The target is a universal stress protein from Pseudomonadota.

Target sequence: MYKHILVPTDGSRLSAKAVKAAAALAKKLGAKLTGVYVIPPYVPPMYGEAAVYVPEVTPKRYKDLAEKEAKKALAAVEIAAQVAGVPCKTTWVTKDQAWDGIIRTARARKCDLIVMASHGRRGLTGLLLGSETTKVLTHSKVPVLVCR

Starting minibinder: EKKSSIKIVSKNYEVLFELYEDDDFASISADIKFKNGPLYVRLIFKKEDAEETIKNFLVIVEILVEENQ

Modelled complex:
């Protein structure tokens, strides 16, 4: 059935639902779990069309903060996997678009299922998926389980 | 477009399964009502994989139901 589940997370309560579901599935299926966090690239502060370099918003400080947030979010995946007793690895990637980071990670790690959360509006008949979730669905070569 | 639906009622939970299909993709959803609160899951897949994917989804739902008691 499924042997390697990818669970993207942004640290939100919504993504935590997907993490819980992915860990429960990995446990019962005997699958391993990979958590991924997508970091956007540094964008310098802008004044008009000119980039403005300010000491408090440097590439290094941005990177350090973003990696701290990634580690915090991914710790929830590691904890869920530990509680479930499943093998787990976590990683972050830097990509302009979260969906691209998700798809590339699924391919690189040979995941066979993506479990992710999406905001659903009333009557979630696949019509009101977030744009990121929709792009993952469009570009994925593996099934995508959407939770809410 | 909705193709079919099936409702399963048990002492401890209800599940409404709905199957949807469009030109390139299909999806199957489960709206699960537990005593502890609802859970909604949807699996989206390419049509050529439908039979095996639907079978796998039923196993997924069974696992999630068991996990929530």
């Amino acid at each position: 059935m499924y042997k390697h589940i990818l669970v993207p997370t942004d640290g939100s309560r919504l993504s935590a639902k997907a993490v819980k579901a992915a860990a429960a599935l990995a446990k019962k299926l005997g699958a391993k779990l990979t958590g991924v966090y997508v970091i956007p690239p540094y964008v310098p502060p802008m004044y008009g069309e000119a980039a403005v370099y300010v000491p408090e918003v440097t590439p290094k400080r941005y990177k350090d903060l973003a990696e701290k947030e990634a580690k915090k979010a991914l710790a929830a995946v590691e904890i869920a996997a530990q509680v479930a007793g499943v093998p787990c690895k976590t990683t972050w990637v830097t990509k302009d678009q979260a969906w691209d980071g998700i798809i590339r990670t699924a391919r690189a790690r040979k995941c066979d299922l993506i479990v992710m959360a999406s905001h659903g509006r009333r009557g979630l008949t696949g019509l009101l998926l977030g744009s990121e979730t929709t792009k993952v669905l469009t570009h994925s070569k593996v099934p995508v389980l959407v939770c809410r | 477009e909705k193709k079919s639906s099936i409702k399963i009622v048990s002492k401890n939970y209800e599940v409404l399964f709905e199957l949807y299909e469009d030109d390139d993709f299909a999806s199957i959803s489960a709206d699960i009502k537990f005593k502890n609160g609802p859970l909604y899951v949807r699996l989206i897949f390419k049509k050529e994989d439908a039979e095996e994917t639907i079978k796998n989804f039923l196993v997924i739902v069974e696992i999630l139901v068991e996990e929530n008691q």

All structures and effects described here are computed predictions, with nothing measured in a laboratory.

The first candidate makes two substitutions in the binder's fourth strand, Y40D and R42L. Y40 lies against target R148 and shares a backbone hydrogen bond with it, while R42 pairs with the backbone of target V146. Predicted binding is reduced. Both new residues keep those contacts, but binder I44 loses its backbone bond to target V144, so the original side chains may help hold the strand in place. The starting design remains the parent sequence.

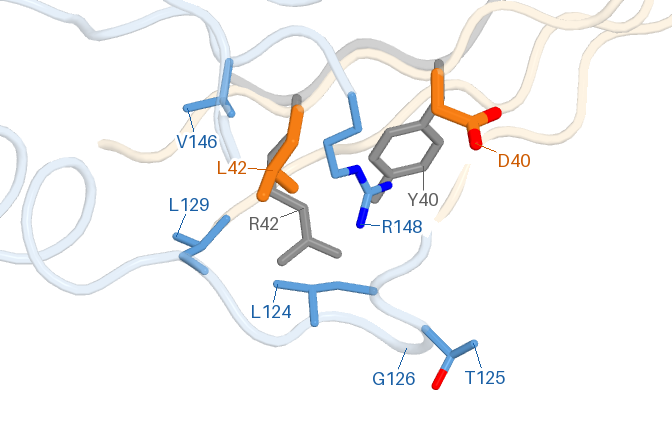
R42L and Y40D near target V146 and R148, with old side chains in gray, new ones in orange and target residues in blue. Throughout, dashed lines are the polar contacts of just the one model drawn; the text counts only contacts that most of the models share.

Next come L39I and I44T on the same strand. L39 only grazes target R148, whereas I44 rests on target L137 besides bonding to V144. The pair is predicted to be damaging and is dropped. I39 makes no lasting contact and T44 keeps both of isoleucine's, so the cost may lie in placing a hydroxyl beside a hydrophobic leucine.

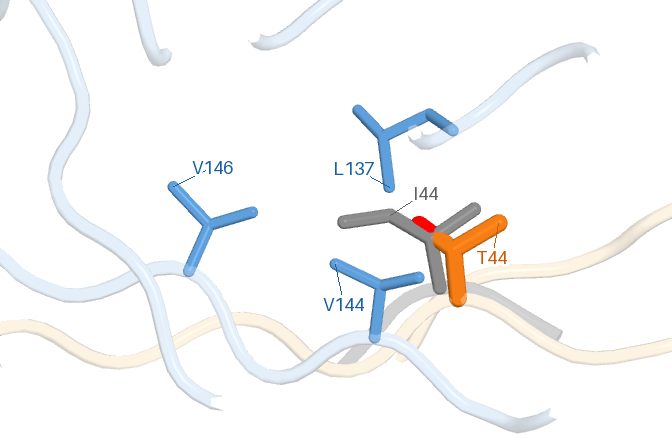
I44T beside target L137, V144 and V146.

Another candidate combines I44V with F25R, in the third strand, where the phenylalanine just brushes target L137. Computed binding goes up, and both substitutions enter the parent sequence. V44 preserves the contacts of I44, while R25 hydrogen-bonds to the target backbone at L137, T138 and S140. Arginine's long reach and multiple donors suit exposed carbonyls, which probably explains the gain, though neither change is tested alone.

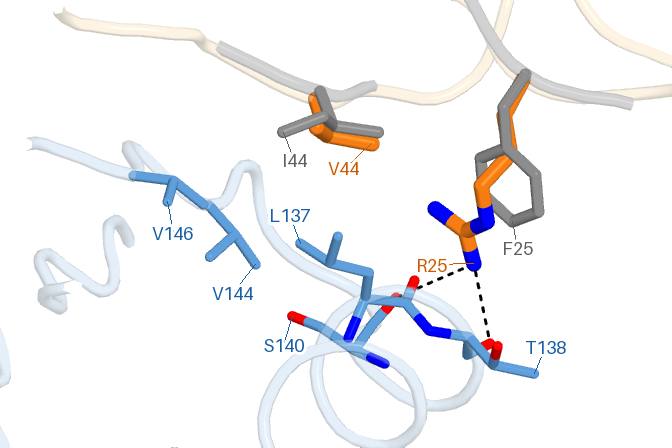
I44V and F25R with target L137, T138, S140 and V144.

In the binder's helix, N56A and V59A trim two residues at the target's N-terminus: N56 sits against M1 and Y2, and V59 against M1. Predicted binding is greatly reduced. A56 still touches both target residues, but A59 hardly reaches M1. Alanines likely leave this end of the interface underfilled.

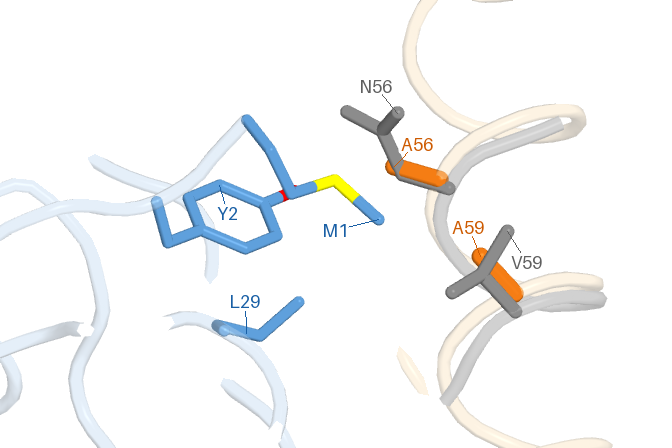
N56A and V59A near target M1, Y2 and L29.

V44L and F57D alter the binder valine that meets target L137 and V144, and the helix phenylalanine that leans on target L145. Computed binding drops steeply, and the binder can no longer be placed reliably on the target. Burying a carboxylate against leucine is the likeliest problem, although the differently branched L44 may contribute.

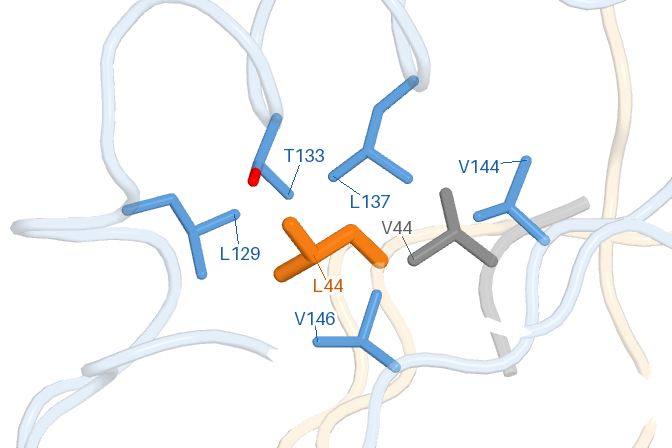
V44L, laid onto the earlier design's pose, near target L137, V144 and V146.

Y40D returns, now with E67Q. In the parent sequence Y40 lies along target R148, and E67, on the helix, touches target A24. This candidate is predicted to diminish binding. D40 keeps its contacts and even adds a salt bridge to R148, and Q67 still meets A24. The contacts do not explain the loss, but they show that a new charge pair need not mean a better design.

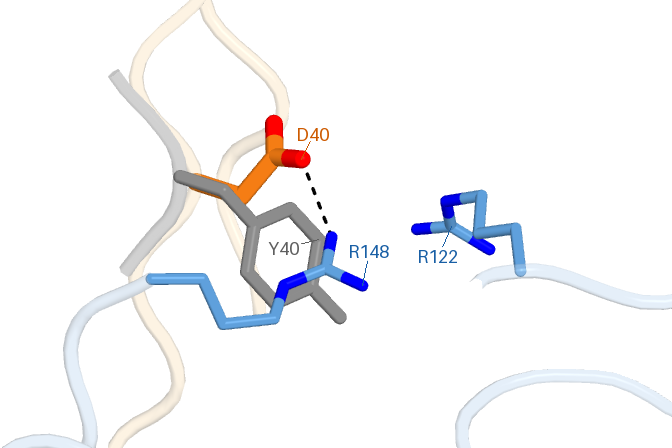
Y40D with target R122 and R148.

V59M and I60E change neighbors on the helix. V59 touches target M1, and I60 nestles among target Y2, L25 and L145. The combination is predicted to be severely damaging, and no dependable bound arrangement emerges. I60 occupies a largely hydrophobic pocket, where a glutamate would presumably shed water with little compensation; the longer M59 cannot be cleared of blame.

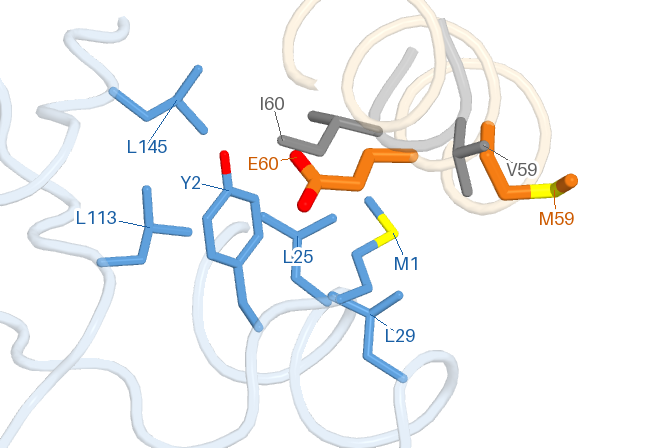
I60E and V59M, laid onto the earlier design's pose, among target M1, Y2, L25 and L145.

The next candidate carries R42N and E66D. R42 bonds through its backbone to target V146, and E66 forms a salt bridge with target K28. Computed binding goes down. N42 retains the backbone bond, but the shorter D66 has no stable contact. Either the lost salt bridge or asparagine's weaker preference for strands could account for this.

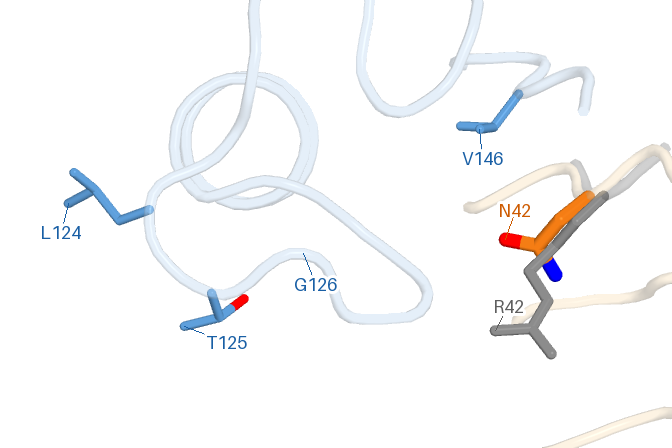
R42N near target L124, T125, G126 and V146.

E1D and V41S pair a change at the binder's N-terminus, which has no persistent target contact, with one at a fourth-strand valine resting on target C147. Predicted binding is sharply reduced, leaving the binder's position uncertain. V41S is the more plausible cause, since serine offers less nonpolar surface than valine and supports a strand less well.

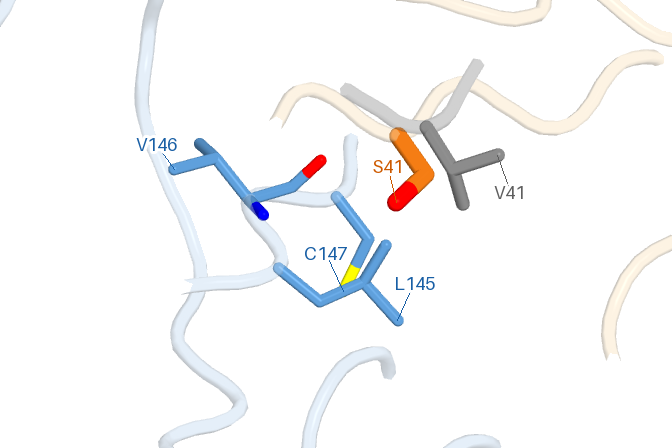
V41S, laid onto the earlier design's pose, beside target L145, V146 and C147.

V41Y and V59T replace the binder valines that touch target C147 and M1, respectively. Together they are predicted to be advantageous, and both join the parent sequence. Y41 and T59 keep the same partners, while elsewhere binder Y40 gains contact with target L127 and binder F45 with target P143. The aromatic ring may settle the strand more snugly, with threonine preserving valine's branched shape, but their shares cannot be separated.

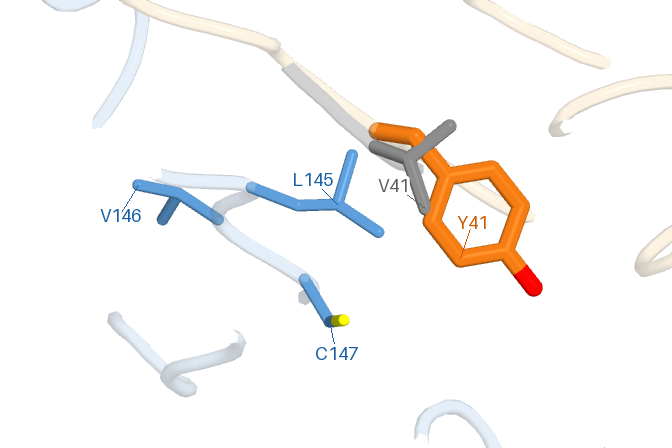
V41Y beside target L145, V146 and C147.

Y41M then exchanges that tyrosine on target C147, alongside E66W at a helix position that now has no consistent target contact. Computed binding falls a long way, and the complex has no well-defined geometry. A flexible methionine may brace the strand less well than valine or tyrosine, or the bulky tryptophan may disturb how the helix sits.

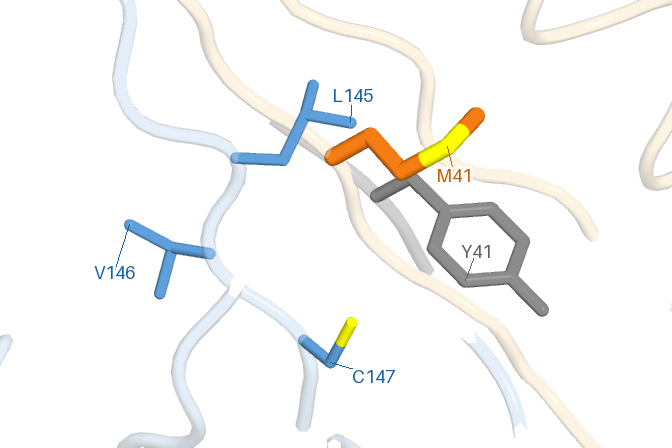
Y41M with target L145, V146 and C147.

R25K and V44A both concern the patch around target L137. R25 bonds to the target backbone at L137, T138 and S140, and V44 contacts L137 and pairs with V144. Predicted binding is essentially unchanged, and the parent sequence stays as it is. K25 bonds only to S140, and A44 keeps its backbone bond but leaves L137. The lost contacts appear dispensable here, perhaps because a long cation and the strand pairing remain.

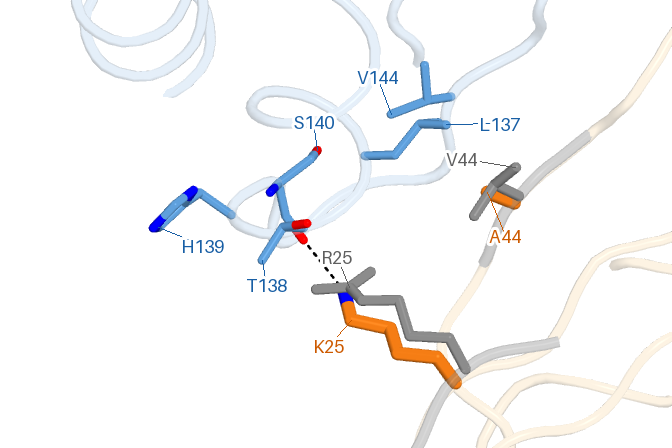
R25K and V44A near target L137, T138, S140 and V144.

N56F and L64F put two rings on the helix, where N56 meets target M1 and Y2 and L64 meets target A21 and L25. They are predicted to diminish binding greatly. F56 adds target L29 and binder E52 picks up M1, but F64 retains only A21. Binder T59, I60 and I63 also lose target M1, Y2 and L25, respectively, suggesting that the added bulk levers the helix out of its close fit.

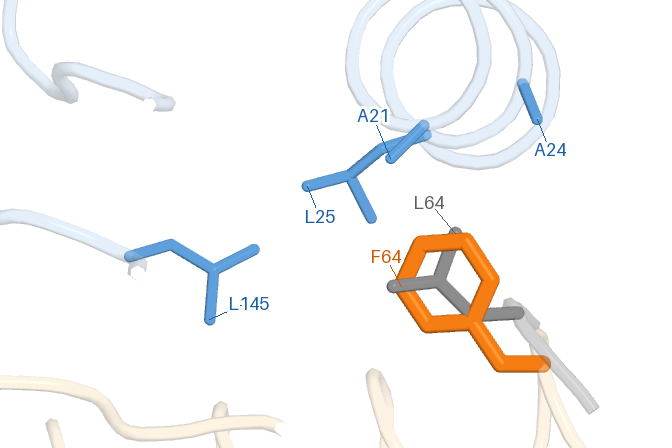
L64F among target A21, A24, L25 and L145.

R25T and E67D shorten the arginine that bonds to the target backbone around T138 and the glutamate that touches target A24. This candidate is predicted to be highly damaging, with no trustworthy placement of the binder. Threonine probably cannot span a gap that arginine and lysine can, and aspartate is less comfortable in a helix than glutamate; either could matter.

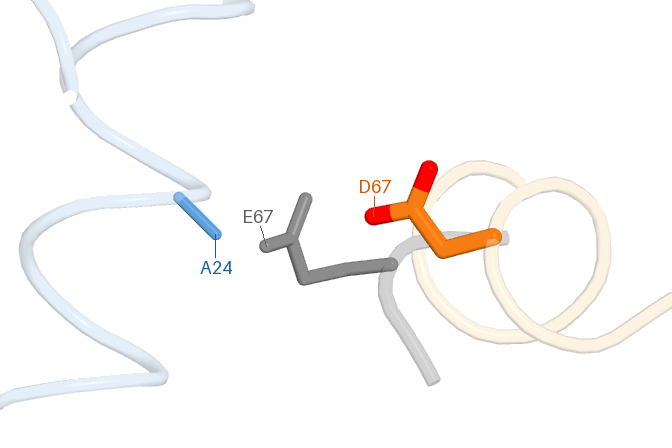
E67D, laid onto the earlier design's pose, beside target A24.

Back on the fourth strand, L39E accompanies Y40K. L39 has no regular partner, while Y40 touches target G126, L127 and R148 and bonds to the R148 backbone. Predicted binding is improved, and both substitutions pass into the parent sequence. E39 makes no stable contact, and K40 keeps only the interactions with R148, despite bringing like charges together. The contacts do not account for the gain, though a polar residue may simply suit position 39 better.

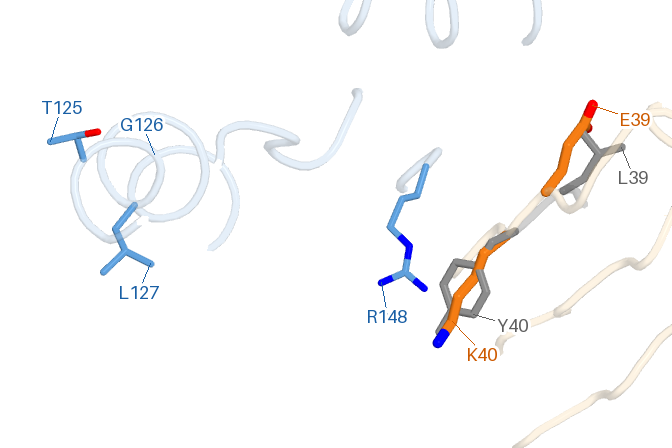
Y40K and L39E near target G126, L127 and R148.

R42L and L43Y alter the middle of that strand, where R42 pairs with target V146 and L43 fits against target P143 and L145. Computed binding goes down sharply. These contacts survive, and Y43 adds a hydrogen bond to target Y2. The larger ring may crowd the site, but R42L also featured in an earlier loss, so the cause is unresolved.

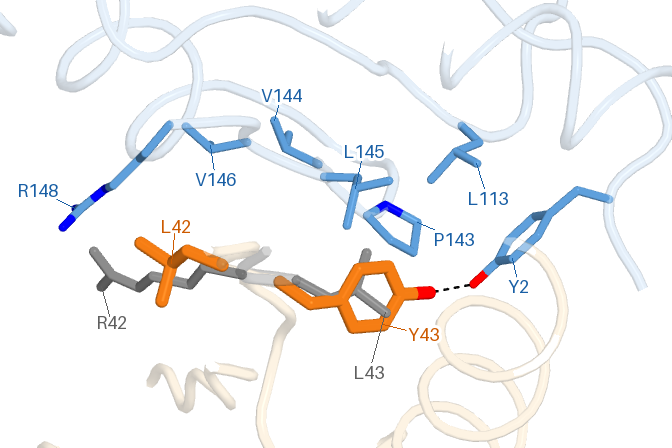
L43Y and R42L with target Y2, P143, L145 and V146.

The best design overall carries F25R, L39E, Y40K, V41Y, I44V and V59T. Its interface is modelled with confidence, and its predicted binding is much better than that of the starting design.

Final sequence: EKKSSIKIVSKNYEVLFELYEDDDRASISADIKFKNGPEKYRLVFKKEDAEETIKNFLTIVEILVEENQ

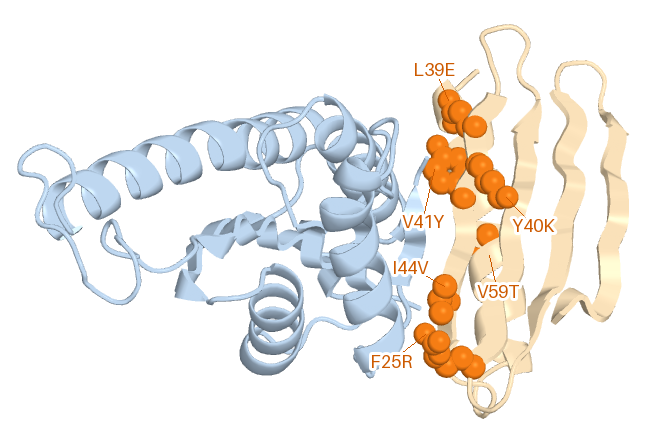
The whole final complex, with the target pale blue, the binder pale orange and side chains that differ from the start as orange spheres.

For this target, the predictions favor a binder strand whose positions 40, 42 and 44 pair with the backbone of target R148, V146 and V144. Along that strand they prefer tyrosine at 41 against target C147, leucine at 43 against P143 and L145, and a modest nonpolar residue at 44, with binder F45 also meeting P143. Binder E39 and K40 are favored together, and every candidate replacing R42 fares worse, though always with a second substitution. Position 25 suits a long, positively charged donor that reaches the target backbone around L137 to S140.

The helix supplies the rest through close packing: binder N56 and T59 at the target's N-terminus, hydrophobic F57, I60, I63 and L64 over the surface around target L25 and L145, and E67 against target A24. With the caveat that all substitutions come in pairs, the predictions argue against acids at binder positions 40, 57 and 60, small polar residues at 25, 41 and 44, alanines at 56 and 59, and aromatic bulk at 43, 56 and 64.